Designing a minibinder against a DUF4265 domain-containing protein from Burkholderiales

An arginine on a target loop is the most distinctive residue of this site: a long, positively charged side chain beside a glycine-rich loop and a patch of nonpolar residues. A binder can answer it with acids while covering its greasy neighbors. The target is a DUF4265 domain-containing protein from Burkholderiales, and the binder is a 77-residue minibinder. Every structure and every outcome described here is computed, not measured, so whether any of these designs binds in reality is unknown.

Target sequence: MHLLLRLGERDGKPDYESVHVEPIAGNRFRVLYSPGFAYGVAAGDELEVDEEGRYRVVARAGNLSVRLLCGSGVADIEQSLTEQIERIGGRLDGQVRAGLAYTIPLSVGRDVIGQLFAKAKQENPSALWEYGNVYDEDGKLMEWLRSEA
Starting binder sequence: DKEEELKEMLEKLEKIDVEDEEDFKILIEIFVKFMSILGVSPDEDIDDFFDFDDDDVSNYFLLWLIRFVKLALKKLQ

A model of the two together, with the target as the first chain:
Amino acid sequence: MHLLLRLGERDGKPDYESVHVEPIAGNRFRVLYSPGFAYGVAAGDELEVDEEGRYRVVARAGNLSVRLLCGSGVADIEQSLTEQIERIGGRLDGQVRAGLAYTIPLSVGRDVIGQLFAKAKQENPSALWEYGNVYDEDGKLMEWLRSEA
Amino acid sequence: DKEEELKEMLEKLEKIDVEDEEDFKILIEIFVKFMSILGVSPDEDIDDFFDFDDDDVSNYFLLWLIRFVKLALKKLQ
């Protein structure tokens, strides 16, 4: 099923992203595919979602969300990048004209993932990429990743 | 001053409401200016790349551009 997750507000108006979810019970849902914009979430995570689409992660599945955005479009990037991601155990979860959303197991390691996306950026200088669930709004490692220093 | 230009751009993007084709053209103009600030020459056919009639494209393009501008601001700070 699809569920509207609230991304935040612009000029007092909320923005939403339609995400693919599996209902669990009551107001709890499992994310099936890593979102393109909703932050702090990856495929497999369990959410509590209120009637306004505000969400919080209540259980982590151990996946990283990684997004690549390119203003000139992703059509010339997608096939090669997805093949490389699949070889390390990740997958493509979403595609729009200007963006790709990947799900990659945490066990792959952020150093390996970082090298792969750094290469993609070198080959496509106008591309930008980010983790969707690693850093908080202050740029600090999110709590679910700080279990061991 | 790149930081001031990006802050002004973000303020404009935070308030824009894309209701028609003219609003979308404003969004494309902002995108072209943003790419210029980054030192990247946009494709001359950029208008043809983005299809306003596709609701998913027009909505996600605005959100995508806001995210790009915010990321660029963080790198300057």

The arginine is the target's Arg97. Near it lie the target's Gly71, Leu69, Ala98 and Phe37. Further off are two more positive residues, Arg10 and Lys13, and a negative one, Glu130. In the starting model, the binder's third helix supplies much of the contact: Trp64 covers Leu69, Gly71 and Ala98, Phe68 lies against Leu69 and Leu128, and Arg67 forms a salt bridge with Glu130. Elsewhere, the binder's Asp17 pairs with Lys13, and its Phe49 sits by Arg97. Each trial below is compared with the current lead, which at first is this starting design.

Trial 1 makes three replacements on the third helix, L62F/F68Y/K75Q. The new design scores above the current lead and takes its place. Phe68 touches the target's Leu69 and Leu128; Tyr68 keeps both, adds Cys70 and Gly71, and its side chain hydrogen-bonds to the backbone of Gly71 and Ser126. Phe62 stays against Arg10, as Leu62 did, and Gln75 only grazes Lys121 and Leu128. The added hydroxyl at 68 probably helps, though the three replacements are not separated.

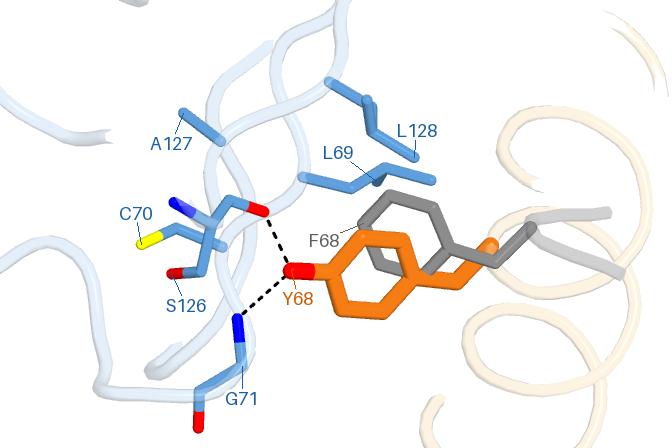
Close-up of F68Y, with the old side chain in gray, the new one in orange and the target's Leu69, Cys70, Gly71, Ser126, Ala127 and Leu128 in blue. Each close-up shows one of several predicted models, with close polar atoms joined by dashes; the description keeps to bonds found in a majority of the models.

Trial 2 tests L13R/Y60I, one replacement on the first helix and one at the start of the third. Computed binding goes far down, and the current lead stays. Leu13 lightly meets the target's Arg10, and Tyr60 rests on Phe37. Neither new side chain is placed reliably, so its contacts cannot be read. Arg13 would bring a positive charge toward Arg10, a likely source of repulsion.

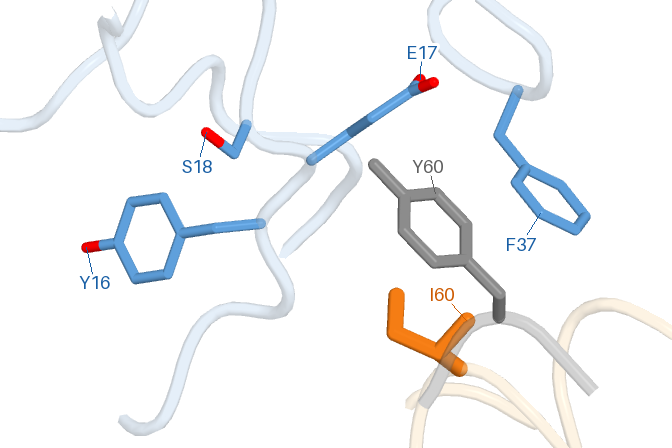
Close-up of Y60I, with the target's Tyr16, Glu17, Ser18 and Phe37.

Trial 3 combines L13K/L63F/L71M/A72V. This design scores far below the current lead, which is kept. Leu63 fits among the target's Leu7, Asp15 and Phe37, while Leu71 touches Leu69, Leu128 and Glu130; Ala72 has only slight contact with Leu128. The replacements have no dependable modelled positions. Lys13, like arginine before it, would put a positive charge near Arg10, but the other three changes may matter as much.

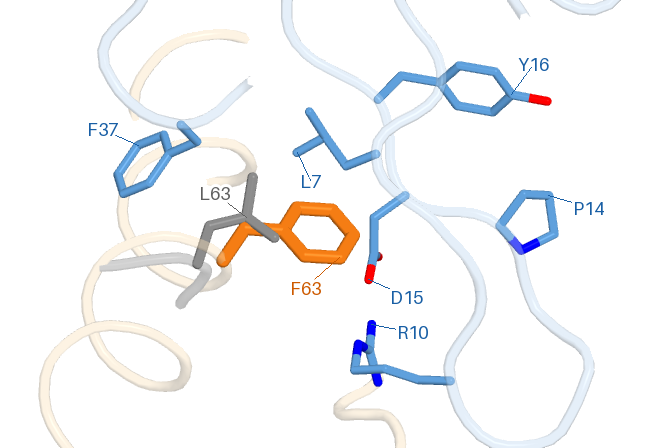
Close-up of L63F laid onto the earlier design's pose, with the target's Leu7, Arg10, Pro14, Asp15, Tyr16 and Phe37.

Trial 4 brings V40Y/Y60N/L63M, the first in a loop and the others on the third helix. It is expected to be a weaker binder, so the current lead is unchanged. Val40 lies against the target's Ser72, Tyr60 against Phe37, and Leu63 against Leu7, Asp15 and Phe37. The new contacts are too uncertain to interpret. Asn60 is smaller and more polar than tyrosine, which probably suits Phe37 less well.

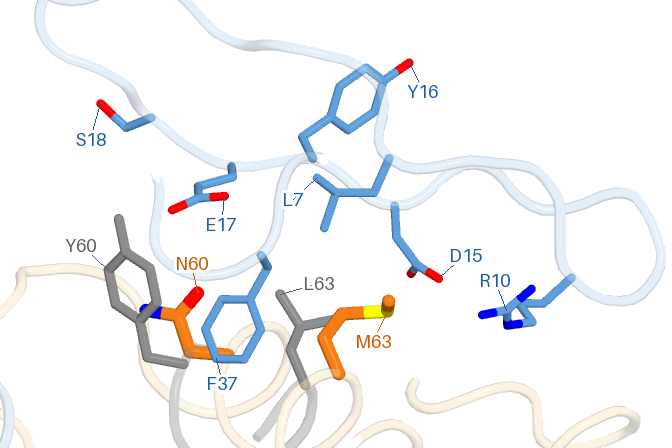
Close-up of L63M and Y60N, with the target's Leu7, Arg10, Asp15, Tyr16, Glu17, Ser18 and Phe37.

Trial 5 makes four replacements, E14M/Y60R/W64V/A72I. They are computed to be strongly unfavorable together, and the current lead remains. Trp64 covers the target's Phe37, Leu69, Gly71 and Ala98, and its side chain hydrogen-bonds to the backbone of Ala98. Glu14 lightly meets Arg10 and Asp11. None of the new side chains has a trustworthy placement. Val64 is much smaller than tryptophan and cannot make that side-chain hydrogen bond, which may account for part of the loss.

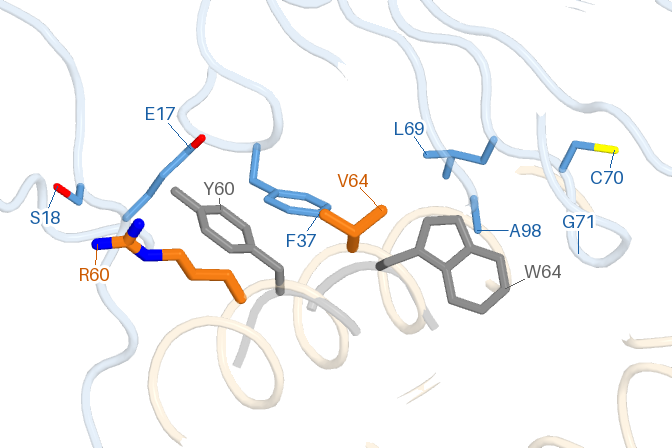
Close-up of W64V and Y60R laid onto the earlier design's pose, with the target's Glu17, Ser18, Phe37, Leu69, Cys70, Gly71 and Ala98.

Trial 6 pairs I16L, in the loop after the first helix, with Y60L. The score is about level with the current lead, which therefore stays. Leu60 still rests on the target's Phe37, as Tyr60 does. At 16, a backbone hydrogen bond to Arg10 gives way to a light touch, and the binder's Asp48 trades its salt bridge with Arg97 for a backbone hydrogen bond. A nonpolar leucine can plausibly stand in for tyrosine beside Phe37.

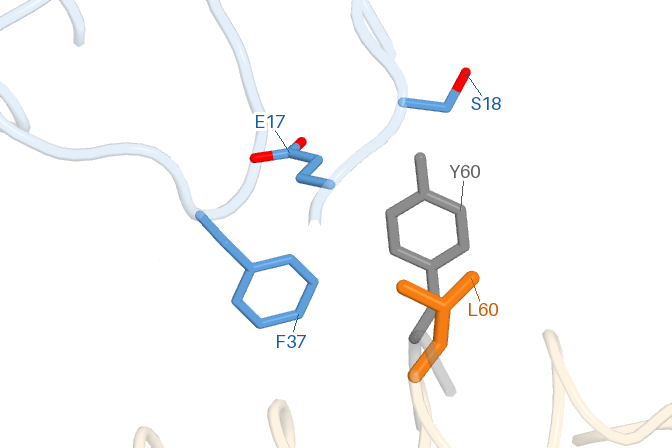
Close-up of Y60L, with the target's Glu17, Ser18 and Phe37.

Trial 7 tries L13P/L71A/A72G. Predicted binding falls a long way, and the current lead is retained. Before the change, Leu71 contacts the target's Leu69, Leu128 and Glu130, with Leu13 and Ala72 contributing little. Afterward, no position is modelled with enough confidence to list contacts. Ala71 offers less nonpolar surface than leucine, a likely handicap, although proline and glycine may also disturb their helices.

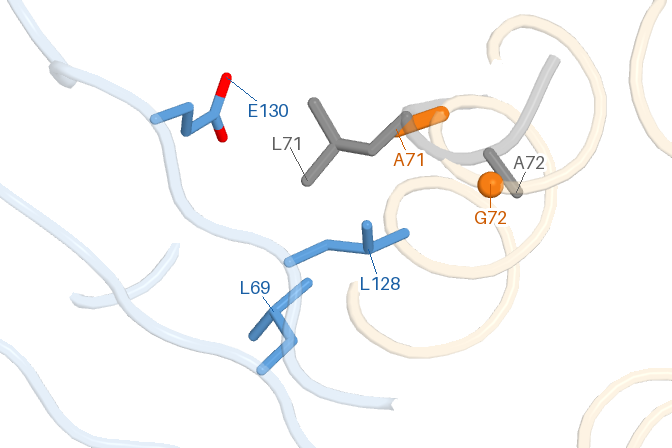
Close-up of L71A and A72G laid onto the earlier design's pose, with the target's Leu69, Leu128 and Glu130.

Trial 8 joins Y60F/L71E, both on the third helix. The pair scores far below the current lead and is not carried forward. Tyr60 contacts the target's Phe37, and Leu71 contacts Leu69, Leu128 and Glu130; the replacements' own contacts remain unclear. Glu71 would set a negative charge near Glu130, so repulsion is a reasonable suspicion. The trial does not show what Phe60 does alone.

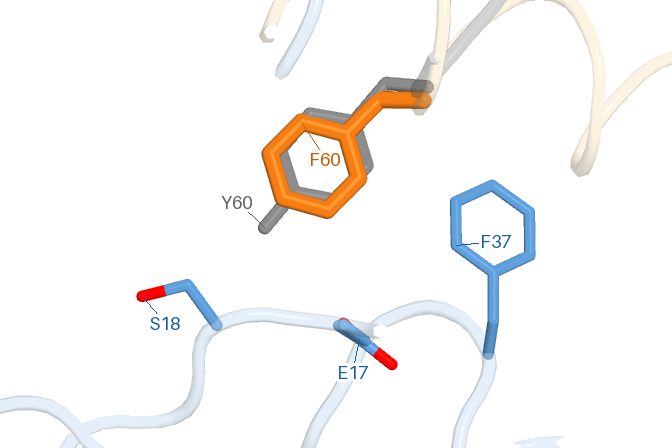
Close-up of Y60F laid onto the earlier design's pose, with the target's Glu17, Ser18 and Phe37.

Trial 9 consists of K15V on the first helix and Y68F on the third. The design is expected to be a much weaker binder, leaving the current lead in place. Lys15 has only a slight contact with the target's Arg10. Tyr68 touches Leu69, Cys70, Gly71 and Leu128 and hydrogen-bonds through its side chain to the backbone of Gly71 and Ser126. The new poses are unreliable, but phenylalanine has no hydroxyl with which to keep those bonds, a probable cost.

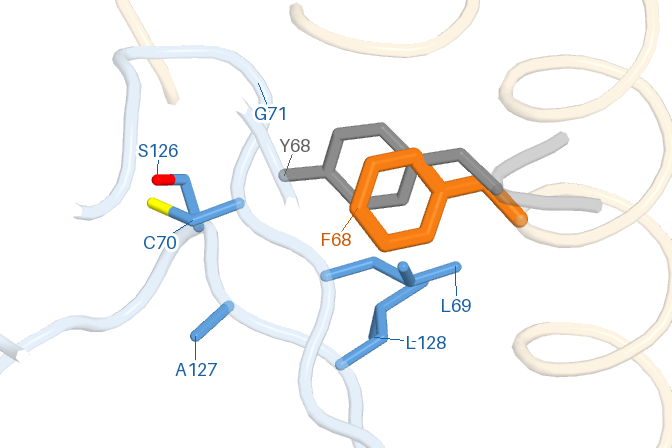
Close-up of Y68F, with the target's Leu69, Cys70, Gly71, Ser126, Ala127 and Leu128.

Trial 10 sets Y60V beside Y68W. Computed binding goes down, and the current lead holds. Tyr60 gives up its place on the target's Phe37, and Tyr68 its place among Leu69, Cys70, Gly71 and Leu128, with no firm prediction of what replaces them. Tryptophan is aromatic but larger than tyrosine and has no hydroxyl, so it may fit this spot less well. Val60 could contribute too.

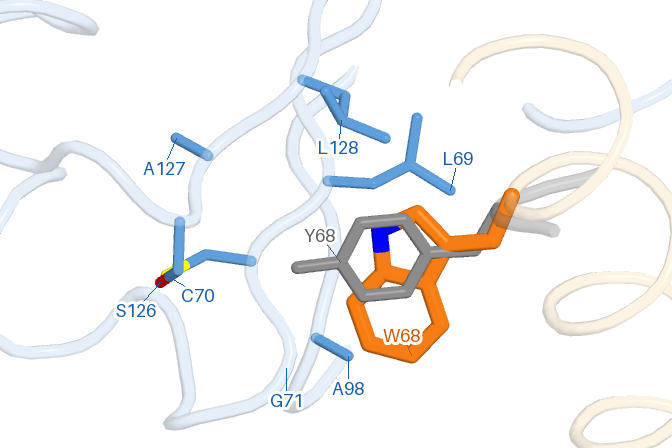
Close-up of Y68W, with the target's Leu69, Cys70, Gly71, Ala98, Ser126, Ala127 and Leu128.

Trial 11 introduces L10I on the first helix and F50V in the loop before the third. This design scores far above the current lead and replaces it. Neither position has a steady target contact before or after, and the one listed difference is a loss, Trp64's contact with the target's Phe37. The contacts do not explain the gain; an effect within the binder itself is possible but not shown.

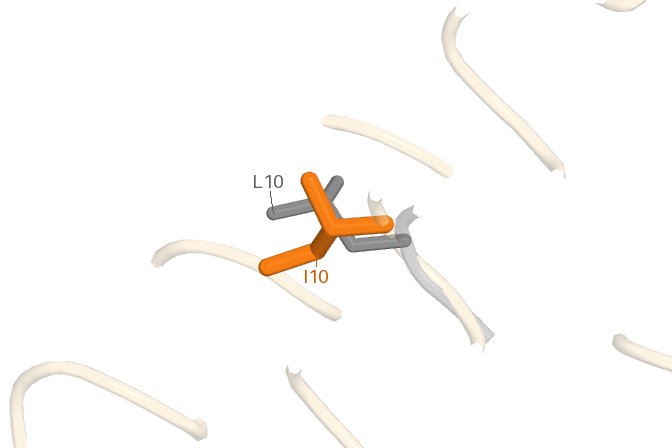
Close-up of L10I, with no target residue close enough to be drawn.

Trial 12 alters two neighbors on the third helix, W64Y/R67Q. The change is computed to be highly unfavorable, so the current lead stands. Tyr64 keeps the target's Leu69 and Ala98 and gains Phe37, but loses Gly71 and the side-chain hydrogen bond to Ala98's backbone. Gln67 hydrogen-bonds to Glu130 and to the backbone of Gly36. Exchanging a charged partner for a neutral one opposite Glu130 probably weakens the attraction.

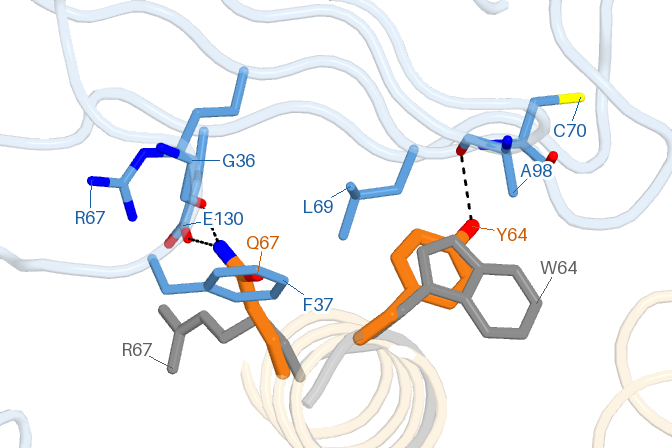
Close-up of W64Y and R67Q, with the target's Gly36, Phe37, Arg67, Leu69, Cys70, Ala98 and Glu130.

Trial 13 gathers I16M/Y60L/L71Y/Q75N. Its score lands far below that of the current lead, which is kept. Ile16 has a backbone hydrogen bond to the target's Arg10, Tyr60 touches Phe37 and Val96, Leu71 touches Leu128 and Glu130, and Gln75 touches Leu128. All four new placements are doubtful, so the contacts offer no clear reason. Y60L appears in trial 6 without such a loss, which casts more suspicion on the other changes.

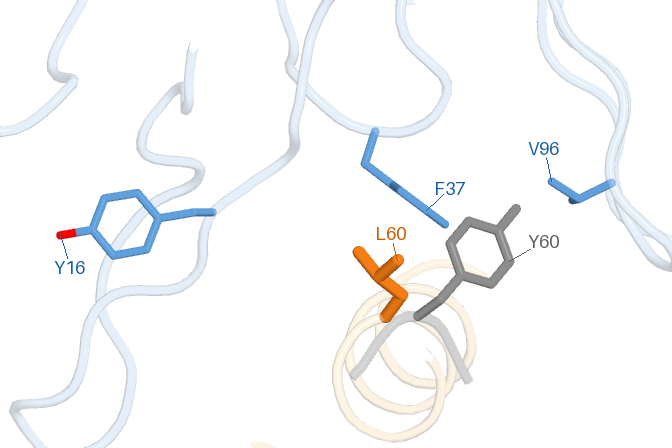
Close-up of Y60L laid onto the earlier design's pose, with the target's Tyr16, Phe37 and Val96.

Trial 14 combines L38M, near the end of the second helix, with N59H, at the start of the third. The design is expected to be a stronger binder and becomes the current lead. Met38, like Leu38, has no steady target contact. His59 makes slight contact with the target's Asp15 and Tyr16, where Asn59 has none, and Val40 gains Gly71. Histidine can carry a positive charge, which may suit Asp15.

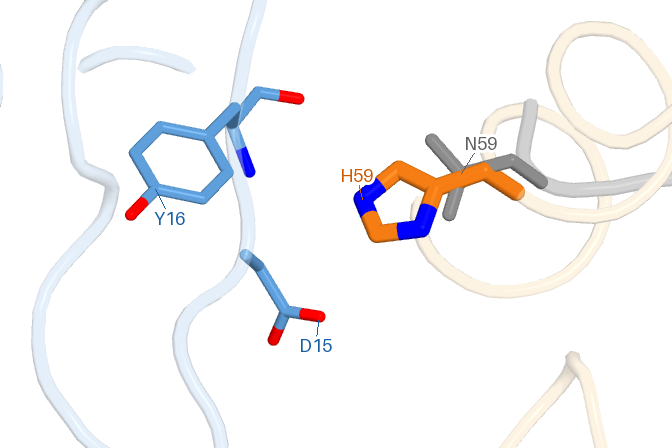
Close-up of N59H, with the target's Asp15 and Tyr16.

Trial 15 places W64Y/R67Q on this newer lead. Computed binding again drops sharply, and the current lead is unchanged. Tyr64 loses the target's Gly71 and the hydrogen bond to Ala98's backbone, while Gln67 replaces the salt bridge to Glu130 with a hydrogen bond. In the loop, Val40 loses Gly71 and Ser126, and Asp43 loses its backbone pairing with Gly71. Loss of the charge pair is again a likely factor.

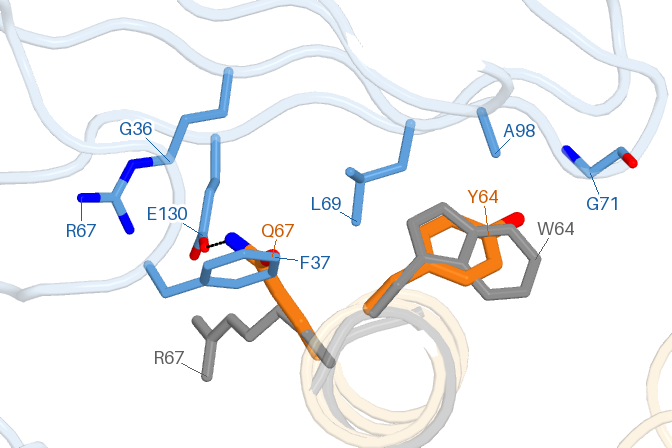
Close-up of W64Y and R67Q, with the target's Gly36, Phe37, Arg67, Leu69, Gly71, Ala98 and Glu130.

Trial 16 makes four replacements, K25E/F31Y/D43E/D51G. Together they score above the current lead, and the design is carried forward. Positions 25 and 31, on the second helix, have no steady target contact in either version. Asp43 gives up a backbone pairing with the target's Gly71 and contact with Gly73, while Glu43 forms a salt bridge with Arg97. Gly51 lightly meets Val96. The new charge pair at 43 may help, but the other changes cannot be excluded.

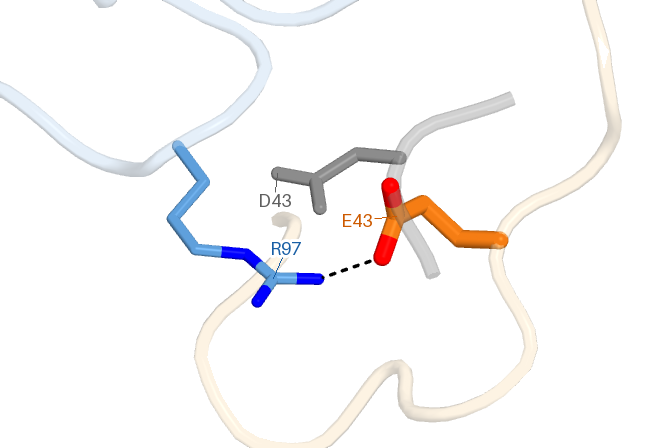
Close-up of D43E, the old binder laid onto the new pose, with the target's Arg97.

Trial 17 tests E14I/G51L/A72E. The result is far below the current lead, which stays. Leu51 gains real contact with the target's Gln95 and Val96, yet Ile14 loses a backbone hydrogen bond to Arg10, and Glu72 still only brushes Leu128. Around Arg97, the binder loses Asp48's salt bridge, Asp45's backbone hydrogen bond and Phe49's contact. The weaker hold on that charged residue probably outweighs the added nonpolar contact.

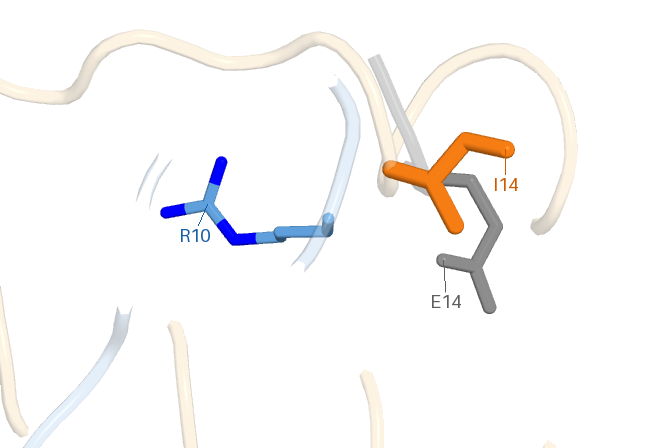
Close-up of E14I, with the target's Arg10.

Trial 18 pairs M35Y on the second helix with F52R in the loop. The score is lower, and the current lead remains. Tyr35 gains contact with the target's Gly71 and a side-chain hydrogen bond to its backbone. Phe52, however, leaves Val96, and Arg52 finds only a slight contact with Ser18. Met38 also loses Ser126. Replacing a nonpolar side chain beside Val96 with a charged one is a plausible cost.

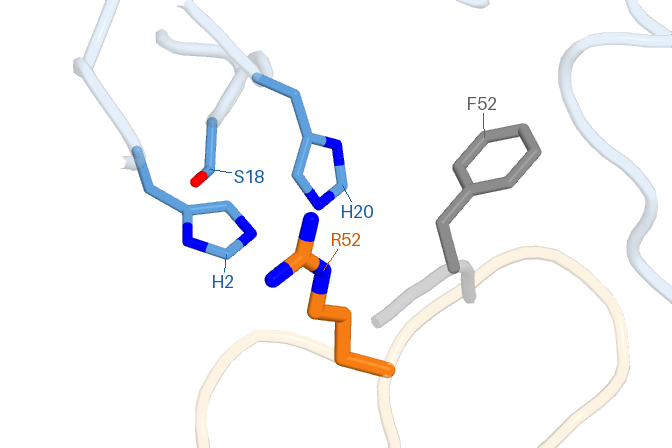
Close-up of F52R, the old binder laid onto the new pose, with the target's His2, Ser18 and His20.

Trial 19 joins S36N on the second helix with W64Y on the third. The outcome is a near tie, so the current lead is not replaced. Asn36, like Ser36, has no steady target contact. Tyr64 keeps the target's Phe37, Leu69 and Ala98 and adds Val96, but loses Gly71 and the hydrogen bond to Ala98's backbone. Near Arg97, Asp48 exchanges its salt bridge for a backbone hydrogen bond. Another large aromatic probably preserves much of the contact.

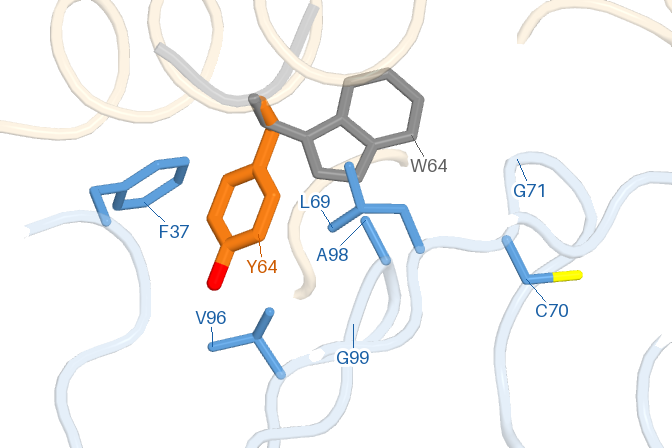
Close-up of W64Y, with the target's Phe37, Leu69, Cys70, Gly71, Val96, Ala98 and Gly99.

The best design overall is the one from trial 16, and it scores far above the starting design.

Final binder sequence: DKEEELKEMIEKLEKIDVEDEEDFEILIEIYVKFMSIMGVSPEEDIDDFVGFDDDDVSHYFFLWLIRYVKLALKQLQ

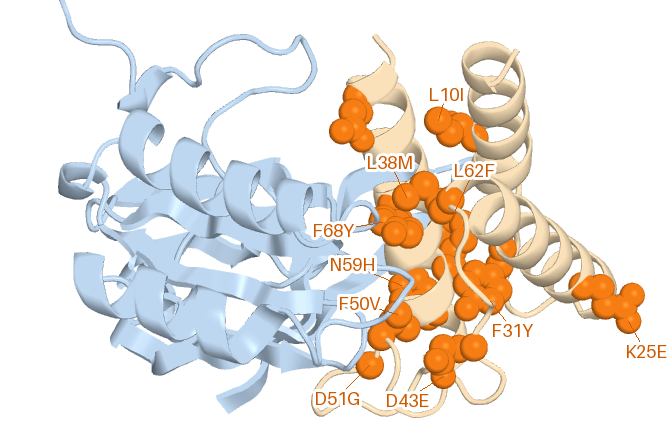
The whole final complex, with the target in pale blue, the binder in pale orange, and the side chains that differ from the start as orange spheres.

What this target wants, as far as the predictions show, is a nonpolar and aromatic third helix flanked by well-placed charges. At 68 they favor tyrosine, whose side chain reaches the backbone of Gly71 and Ser126; phenylalanine and tryptophan both appear in weaker designs, each with a partner change. At 64 they favor a large aromatic: tryptophan is kept, and tyrosine roughly ties when paired with S36N. That near tie makes R67Q the likelier culprit in trials 12 and 15, though the background differs, so arginine at 67, facing Glu130, is the safer choice.

Leucine is favored at 63, near Leu7 and Phe37, and at 71, near Leu128 and Glu130; every substitute tried there belongs to a losing combination. Position 60 is more forgiving, since leucine in place of tyrosine keeps Phe37 and costs little in trial 6. Phenylalanine at 52 suits Val96 better than arginine appears to.

For Arg97, the predictions favor the acidic loop, with Glu43 and Asp48 forming salt bridges and Asp45 contributing through its backbone. Asp17 opposite Lys13 is never varied, so its value is untested. Changes to avoid are added positive charge at 13 near Arg10, a negative charge at 71 near Glu130, and replacement of the small alanine at 72, all with the caution that these changes were never tested alone. Finally, L10I/F50V brings a large predicted gain without touching the target, a reminder that contacts alone do not account for every improvement.